# Dressing an antibody for a dodecin surface, one substitution at a time

The target is a dodecin domain-containing protein from the bacterium Desulfocurvibacter africanus. Dodecins are small proteins, best known for assembling into hollow twelve-part shells that bind flavins.

Target sequence: MAVVKTIEIIAQSEKGFEDAVRTAVSEVAKSVRNIVSVWIKEFEAKVENNQVTVFRVTTKISFMVEK

The binder is an antibody Fv, a heavy variable domain (H:) paired with a light one (L:). Residues are numbered sequentially along each chain shown.

Starting design: VH: QVQLQQSGPELEKPGASVKISCKASGYTSILDSINWVKQSHGKSLEWIGLINLKYGFTSYNQKFRGKATLTVDKSSSTAYMDLLSLTSEDSAVYFCARSNNLFGQMAYWGSGTPVTVSS VL: DIELTQSPAIMSASPGEKVTMTCSASSSVDDVHWYQQKSGTSPKRWIYDTSNLASGVPGRFSGSGSGNSYSLTISSVEAEDDATYYCQQYHSLRYTFGSGTKVEIK

Co-folded model of the target and the binder:
């Protein structure tokens, strides 16, 4: 029976929020198979000297696990 | 081989601050965090918080907000914990433990740093 | 934050006895991890993801549970099992340890 598990992963990118999401999934995919969705809990951009420098996302990544 | 090397014992006076360290060795990913755990003599484990080694984000136990501050030197993979406004209740052994954030298990533990606050 | 209540706080057992301890969460969690700590030493990862034994953990140990109720069982205790056992949860990067179960072997 397959069960859905969800984990909370924070990732960042200097390129944008979309790239930060891709980074989170790519890193989890190294250890986890069958990722089915990513829910974005929070978006945050870091600002230094009145310029955006880093895009951060707090994600919940869902995947299926055989039990 | 992953190892965590903690700084040595501390003896401080009430009202002082102390900074203790935990150096992590081995490969790190965006998933790796250092956790800090308090254990007073003869008592249970209390999770203080974590800091991510690569990104520096933190998560704290609400009980320790304002008491503990976590920082990291990313270039040396060294995590630090500052304890502020020390009282005798802060006397404890403080462990660091490395977790992979996928499932939050603490696979590697330091030997602990005793902190004693004398009156 | 999610509270983990362990029961019993202290137990005594003779070699060969089966012992079971519990970990109750104040709200549902996906899994718990268990750590063994002997006096004067650092905790060790013992059981992870509810039921997987860490490397080097004897087969007499097992873990089970789901939702807000989890347990650690030792099928036939041995003298080396004298230690305190802690459960831990990891929901939303806000971790909690249980209060601990001290196992004393007679």
């Amino acid at each position: 029976m397959a069960v859905v598990k969800t984990i909370e992963i924070i990732a960042q990118s200097e390129k944008g929020f979309e790239d930060a999401v891709r980074t989170a999934v790519s890193e989890v995919a190294k250890s986890v198979r069958n990722i089915v969705s990513v829910w974005i809990k929070e978006f945050e951009a870091k600002v230094e000297n009145n310029q955006v420098t880093v895009f951060r996302v707090t994600t919940k990544i869902s995947f299926m696990v055989e039990k | 081989q992953v190892q965590l090397q903690q700084s040595g014992p501390e003896l401080e006076k009430p009202g002082a601050s102390v900074k203790i360290s935990c150096k992590a060795s081995g490969y790190t990913s965006i998933l790796d965090s250092i956790n800090w755990v308090k254990q007073s003599h003869g008592k249970s484990l209390e999770w203080i918080g974590l800091i991510n080694l690569k990104y520096g984000f933190t998560s704290y136990n609400q009980k320790f907000r304002g008491k503990a501050t976590l920082t990291v030197d990313k270039s040396s993979s060294t995590a630090y914990m500052d304890l502020l406004s020390l009282t005798s209740e802060d006397s404890a052994v403080y462990f660091c433990a490395r977790s992979n954030n996928l499932f939050g298990q603490m696979a590697y533990w330091g030997s602990g740093t005793p902190v004693t606050v004398s009156s | 934050d999610i509270e983990l209540t362990q029961s019993p706080a202290i137990m005594s057992a003779s070699p060969g006895e089966k012992v079971t301890m519990t970990c109750s969460a104040s709200s549902s969690v996906d899994d718990v991890h268990w750590y063994q700590q002997k006096s004067g030493t650092s905790p060790k990862r013992w059981i992870y993801d509810t039921s997987n034994l860490a490397s080097g953990v004897p087969g007499r140990f097992s873990g089970s549970g789901s939702g807000n109720s989890y347990s650690l069982t030792i099928s036939s205790v041995e003298a080396e099992d004298d230690a305190t056992y802690y459960c831990q949860q990891y929901h939303s990067l806000r971790y909690t340890f249980g209060s601990g179960t001290k196992v004393e072997i007679k």

Every structure and every binding effect described here is a computer's prediction; nothing has been measured in a laboratory.

The antibody sits across a strand of the target (K5 to Q12) and a neighboring helix that includes E27 and V28. The strand offers greasy I7, I9 and I10, while K5 and R56 add positive charge. In the starting model, the heavy chain covers most of the greasy surface, and light-chain D31 pairs with target K5.

Each candidate below alters the parent, meaning the best design so far. Its substitutions are carried forward only if it is predicted to beat that parent.

## H:F57->L

Does H:F57->L, in heavy CDR2, strengthen how the binder holds onto the target?

Result: No, binding gets much weaker in the prediction, and the parent stays. H:F57 rests against target I10. With leucine, the model finds no reliable placement for the binder, so the new contacts are unknown. Leucine is also greasy but lacks an aromatic ring, which may be what this spot misses.

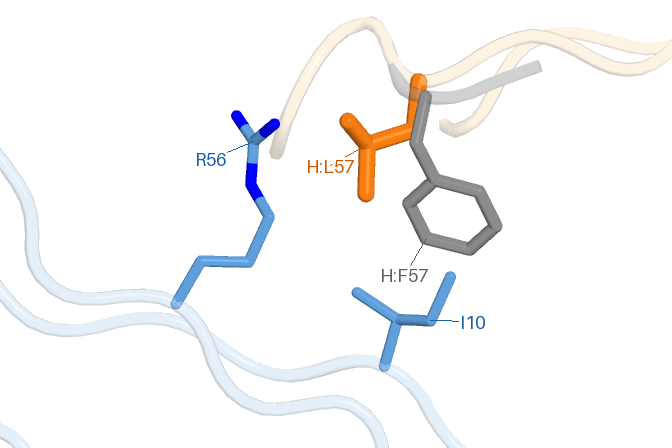
Close-up of H:F57->L, with the old side chain in gray, the new one in orange and target residues I10 and R56 in blue. Each close-up shows one of several predicted models, with close polar atoms joined by dashes; the text counts only contacts that most of the models share.

## L:S92->G

Is the L:S92->G variant, in light CDR3, a weaker or stronger partner for the target?

Result: Apparently neither; predicted binding is about level, and the parent is kept. L:S92 only grazes target E8, and glycine does the same. Elsewhere, H:L31 loses its contact with E27 and the backbone of H:Y55 loses its hydrogen bond to R56. Serine's small side chain probably contributed little here.

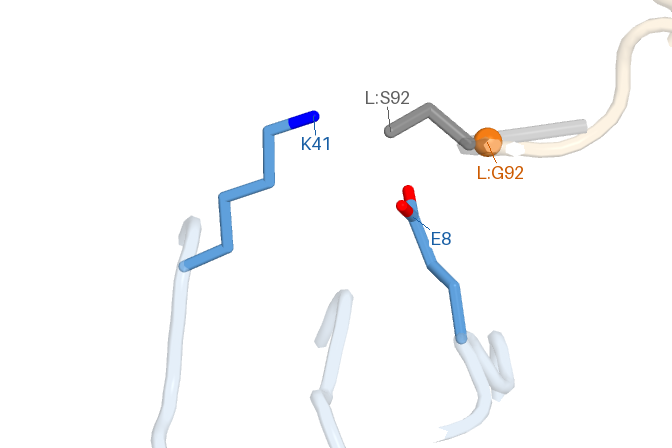
Close-up of L:S92->G, with target residues E8 and K41.

## H:Y55->R with H:L102->Y

Is there any binding benefit from H:Y55->R in CDR2 together with H:L102->Y in CDR3?

Result: None. It's a large predicted liability, and neither substitution is kept. In the parent, H:Y55 lies against target A11 and Q12 and its backbone hydrogen-bonds to R56, while H:L102 touches V28. The variant has no trustworthy modelled pose. Losing the aromatic ring at 55 is a plausible cause, but the pair cannot be separated.

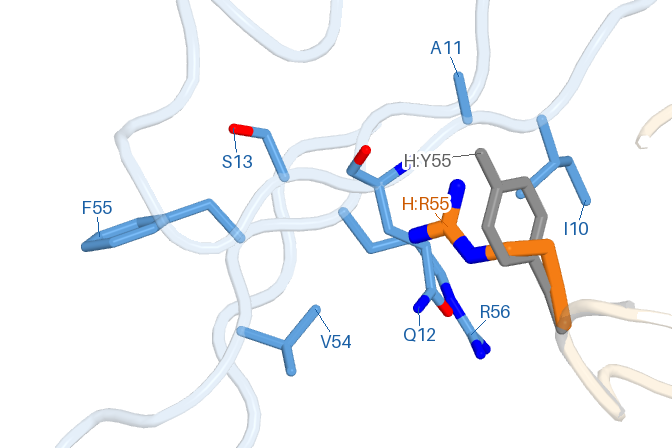
Close-up of H:Y55->R laid onto the earlier design's pose, with target residues including A11, Q12 and R56.

## H:Y55->Q

Does H:Y55->Q, alone this time, strengthen how the binder holds onto the target?

Result: No, the model expects much weaker binding, and tyrosine stays. The contacts at stake are those with target A11, Q12 and R56, and again the variant cannot be placed with confidence. Glutamine is polar and has no ring, so it is probably a poor stand-in for tyrosine's broad aromatic face.

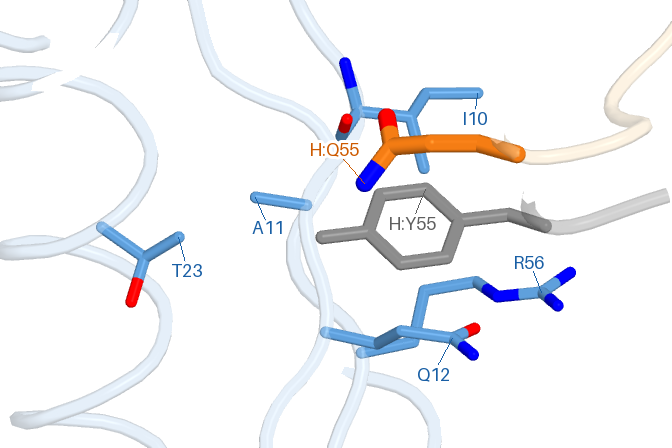
Close-up of H:Y55->Q, with target residues including A11, Q12 and R56.

## H:I30->M

Is the H:I30->M variant, in heavy CDR1, a weaker or stronger partner for the target?

Result: Apparently neither, by the model's estimate, so isoleucine remains. H:I30 sits against target E27. Methionine keeps that contact and adds one with A11, yet the extra touch earns no predicted gain. Both side chains are greasy and similar in bulk, which may be why the swap is neutral.

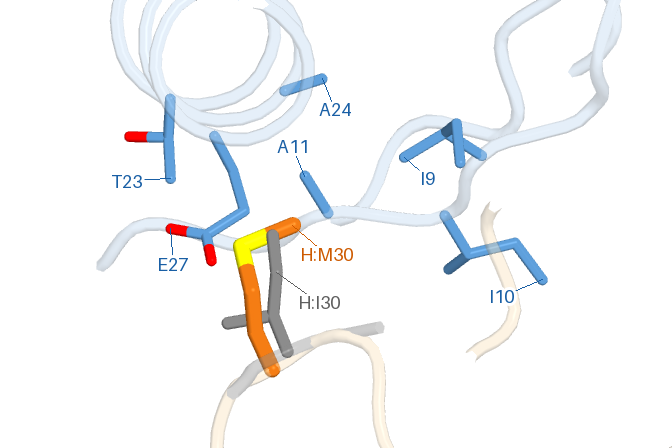
Close-up of H:I30->M, with target residues including A11 and E27.

## H:I30->M, H:Y55->R, H:F57->I and L:D31->E

Is there any binding benefit from combining H:I30->M, H:Y55->R, H:F57->I and L:D31->E?

Result: None. Predicted binding falls sharply, and all four are dropped. The parent residues touch target E27 (H:I30), A11, Q12 and R56 (H:Y55), I10 (H:F57) and K5 (L:D31, through a salt bridge). No dependable pose shows what replaces them. H:I30->M was neutral alone, so suspicion falls on the two lost aromatic rings, though this candidate cannot prove it.

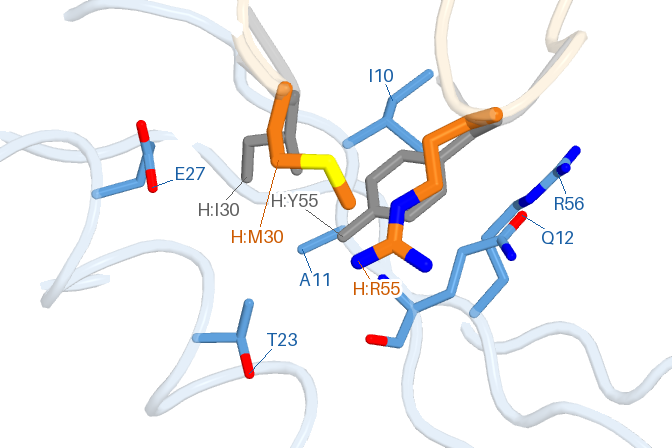
Close-up of H:Y55->R and H:I30->M laid onto the earlier design's pose, with target residues including A11, Q12, E27 and R56.

## H:Y55->L with H:F103->Y

Do H:Y55->L and H:F103->Y, the latter in CDR3, strengthen how the binder holds onto the target?

Result: No, binding gets much weaker in the prediction, and the parent stands. H:Y55 covers target A11 and Q12, and H:F103 nestles against I7 and F63. The model cannot settle the variant into a credible position. Leucine, like glutamine before it, brings no ring to position 55, but the tyrosine at 103 may share the blame.

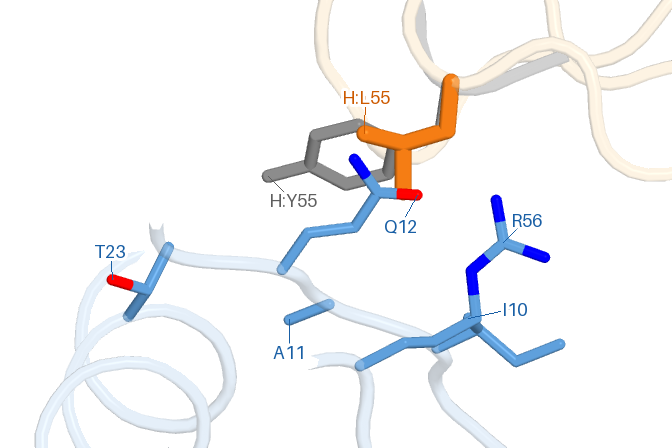
Close-up of H:Y55->L laid onto the earlier design's pose, with target residues including A11, Q12 and R56.

## H:Y55->W with H:L102->V

Is the variant with H:Y55->W and H:L102->V a weaker or stronger partner for the target?

Result: Stronger, the model predicts, and both substitutions enter the new parent. H:W55 keeps target A11 and Q12 and reaches T23, though the backbone hydrogen bond to R56 is no longer seen. H:V102 keeps V28 and adds I7, and H:F103 gains V32. Tryptophan's larger aromatic surface may help, but credit belongs to the pair.

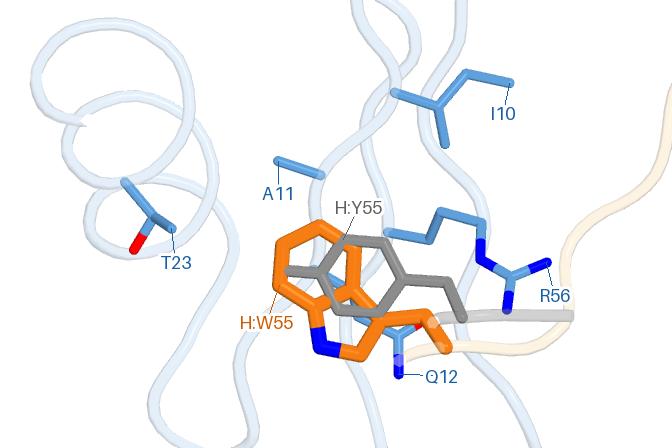
Close-up of H:Y55->W, with target residues including A11, Q12, T23 and R56.

## H:N101->Q

Is there any binding benefit from H:N101->Q, in heavy CDR3?

Result: Yes, a predicted benefit, and glutamine joins the parent. H:N101 has no lasting contact with the target. H:Q101 makes a side-chain hydrogen bond to the backbone of target I10. Glutamine carries the same amide group on a longer arm, so reach is the likely advantage.

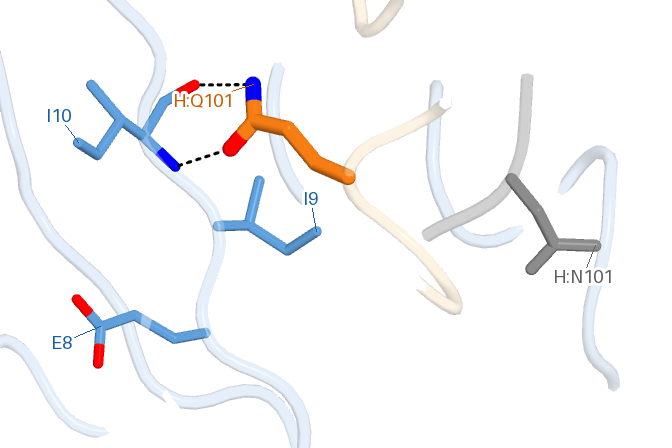
Close-up of H:N101->Q, with the old binder laid onto the new pose and target residues E8, I9 and I10.

## H:L31->H

Does H:L31->H, in heavy CDR1, strengthen how the binder holds onto the target?

Result: No, predicted binding drops heavily, and leucine stays. H:L31 touches target I9 and E27; histidine keeps only E27. H:V102 also loses I7, while the backbone of H:W55 regains its hydrogen bond to R56. Histidine is more polar than leucine, which probably suits greasy I9 poorly.

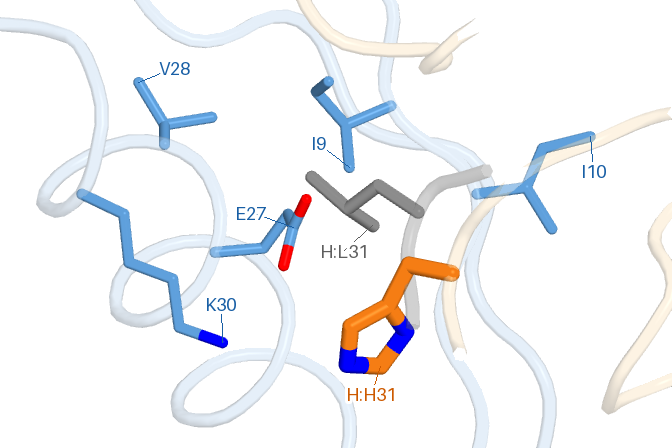
Close-up of H:L31->H, with target residues including I9, E27 and V28.

## H:I30->V

Is the H:I30->V variant a weaker or stronger partner for the target?

Result: Stronger, by prediction, so valine enters the parent. Both the old and the new side chain rest against target E27, and no other contact changes. Valine is slightly smaller, but the contacts alone do not explain the improvement.

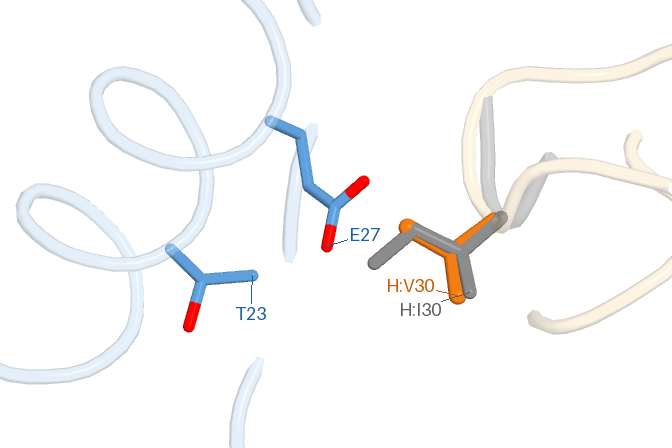
Close-up of H:I30->V, with target residues T23 and E27.

## H:S29->N, H:V102->Y, H:F103->Y and L:D31->L

Is there any binding benefit from H:S29->N, H:V102->Y, H:F103->Y and L:D31->L together?

Result: None. It's a large predicted liability, and the parent is unchanged. H:N29 stays at the fringe of target E27, as serine did. H:Y102 gives up V28 but touches I7, S31, V32 and F63. H:Y103 hydrogen-bonds to S31 in place of phenylalanine's contacts with K5, I7, V32 and F63. L:L31 has no charge to pair with K5. Nothing here isolates the culprit.

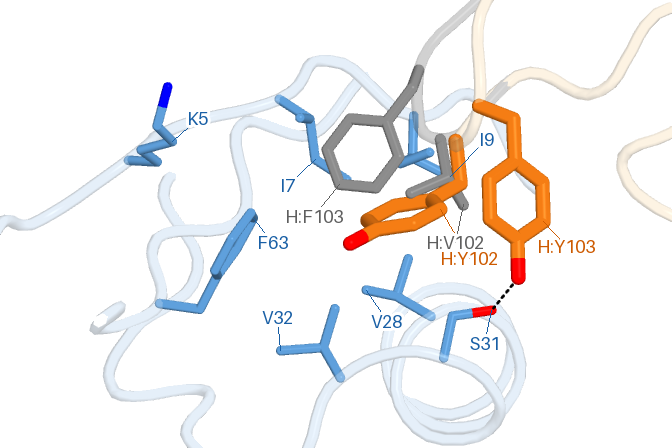
Close-up of H:V102->Y and H:F103->Y, with target residues including I7, V28, S31, V32 and F63.

## H:T28->I, H:L31->F, H:G56->D and L:H91->E

Do H:T28->I, H:L31->F, H:G56->D and L:H91->E together strengthen how the binder holds onto the target?

Result: Yes, the model predicts stronger binding, and all four join the parent. H:F31 touches target I9, E27 and V28, where leucine held only E27. H:D56 forms salt bridges with K46 and R56, a sensible match of opposite charges where glycine had no steady contact. H:I28 still touches nothing, and L:E91 merely skims T6 and E8. Nearby, H:F57 gains R56, the backbone of H:W55 hydrogen-bonds to R56, and H:F103 trades I7, V32 and F63 for S31. The gain belongs to the group.

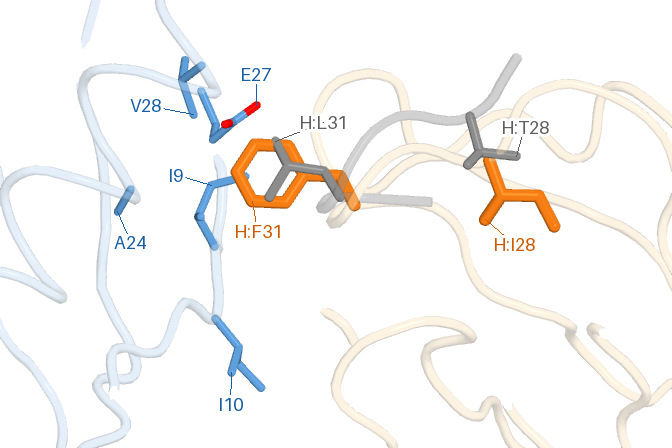
Close-up of H:L31->F and H:T28->I, with target residues including I9, E27 and V28.

## H:W55->L with H:Q101->A

Is the variant with H:W55->L and H:Q101->A a weaker or stronger partner for the target?

Result: Weaker, and by a wide predicted margin; the parent keeps both residues. H:L55 touches target I10 and Q12 but loses A11, T23 and the backbone hydrogen bond to R56. H:A101 has no side-chain group to hydrogen-bond with the I10 backbone, and only brushes I7, E8 and I9. Contacts from H:V102 to V28 and from the L:L93 backbone to E8 also vanish. Either substitution could be responsible.

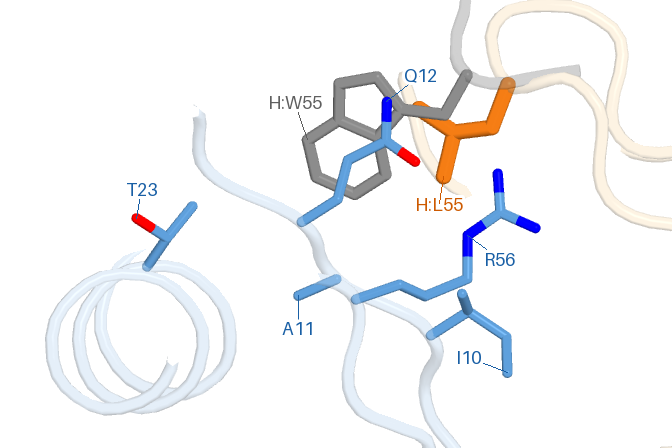
Close-up of H:W55->L, with target residues including I10, A11, Q12, T23 and R56.

## L:V32->I

Is there any binding benefit from L:V32->I, in light CDR1?

Result: No benefit, no harm, according to the model, and valine is retained. Neither side chain has a steady contact with the target. The two are close in size and equally greasy, so a neutral outcome is unsurprising.

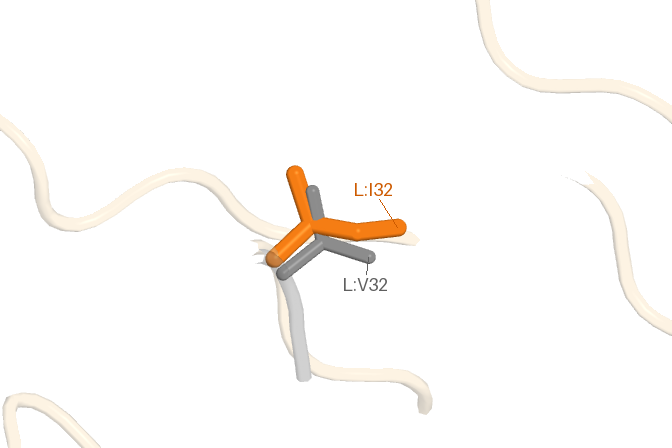
Close-up of L:V32->I, where no target residue is near enough to be drawn.

## H:F57->W

Does H:F57->W strengthen how the binder holds onto the target?

Result: No, predicted binding stays roughly where it was, and phenylalanine remains. Both residues lie against target I10 and R56. Tryptophan keeps an aromatic ring in place, which probably explains why this swap is tolerated; its extra size brings no new contact.

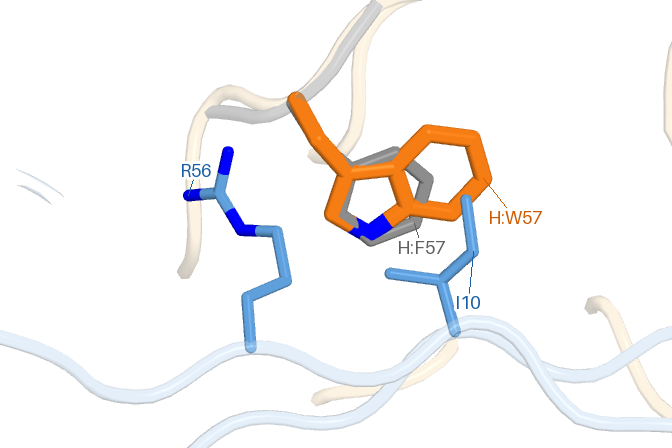
Close-up of H:F57->W, with target residues I10 and R56.

## L:D30->E with L:D31->G

Is the variant with L:D30->E and L:D31->G, both in light CDR1, a weaker or stronger partner for the target?

Result: Apparently neither, in the model's view, and the parent keeps both aspartates. L:E30 still touches target K5 but loses a hydrogen bond to the T6 backbone. L:G31 has no side chain to make the salt bridges to K5 and K67. Meanwhile H:Q101 gains I10, and H:F103 swaps S31 for I7 and V32, while H:V102 loses I7 and L:L93 loses E8. The gains elsewhere may offset the losses.

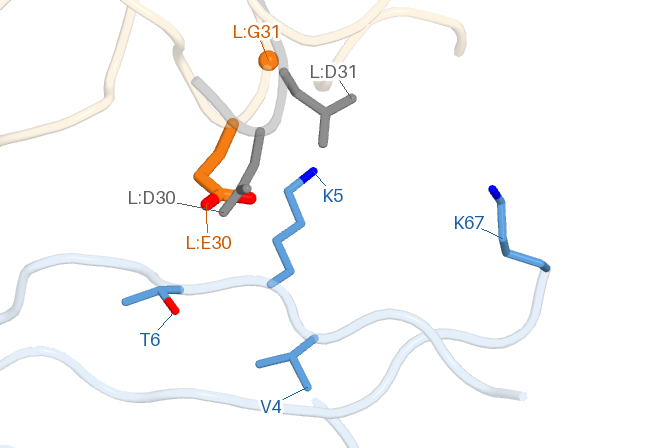
Close-up of L:D30->E and L:D31->G, with target residues including K5, T6 and K67.

## The final design

The overall best is the parent that emerged from the H:T28->I, H:L31->F, H:G56->D and L:H91->E candidate. It also carries H:I30->V, H:Y55->W, H:N101->Q and H:L102->V, and is predicted to bind far better than the starting design.

Final design: VH: QVQLQQSGPELEKPGASVKISCKASGYISVFDSINWVKQSHGKSLEWIGLINLKWDFTSYNQKFRGKATLTVDKSSSTAYMDLLSLTSEDSAVYFCARSNQVFGQMAYWGSGTPVTVSS VL: DIELTQSPAIMSASPGEKVTMTCSASSSVDDVHWYQQKSGTSPKRWIYDTSNLASGVPGRFSGSGSGNSYSLTISSVEAEDDATYYCQQYESLRYTFGSGTKVEIK

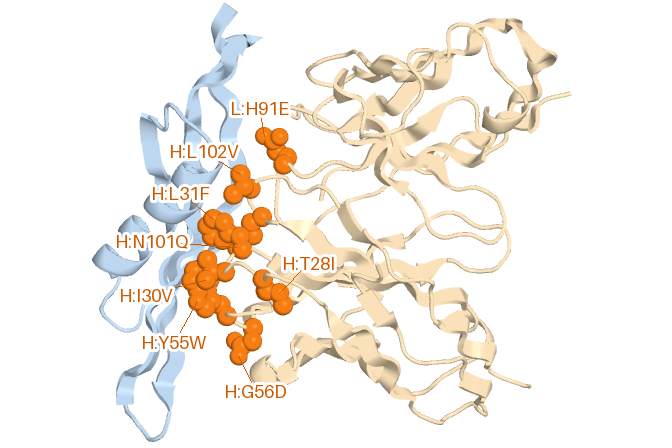
The whole final complex, target in pale blue and binder in pale orange, with side chains that differ from the start shown as orange spheres.

## What this target wants from a binder

The predictions favor a heavy chain that carries most of the interface. Position 55 wants a large aromatic side chain over target A11, Q12 and T23. Glutamine failed there alone, arginine and leucine appeared only in losing combinations, and tryptophan arrived in a winning pair. Position 57, against I10, also wants a ring: phenylalanine and tryptophan rank level, while leucine alone is costly.

Position 31 favors a greasy residue near I9. Histidine is a poor choice, and phenylalanine belongs to a successful group. Valine is the best residue tried at 30, for reasons the contacts leave open. At 101, glutamine's reach to the I10 backbone is worth keeping. Valine at 102 and phenylalanine at 103 look like safe choices; tyrosine at either has appeared only in losing combinations, so its own effect is unresolved.

The target's positive patch of K5, K46, R56 and K67 invites acidic side chains. H:D56 fits that idea, though its gain was shared. The light-chain aspartates also fit, yet L:D31 could become glycine alongside L:D30->E without a predicted loss, so not every salt bridge is essential. L:S92 and L:V32 tolerate the small changes tried, but offered no gain. Above all, the predictions advise against giving up the aromatic rings at heavy positions 55 and 57.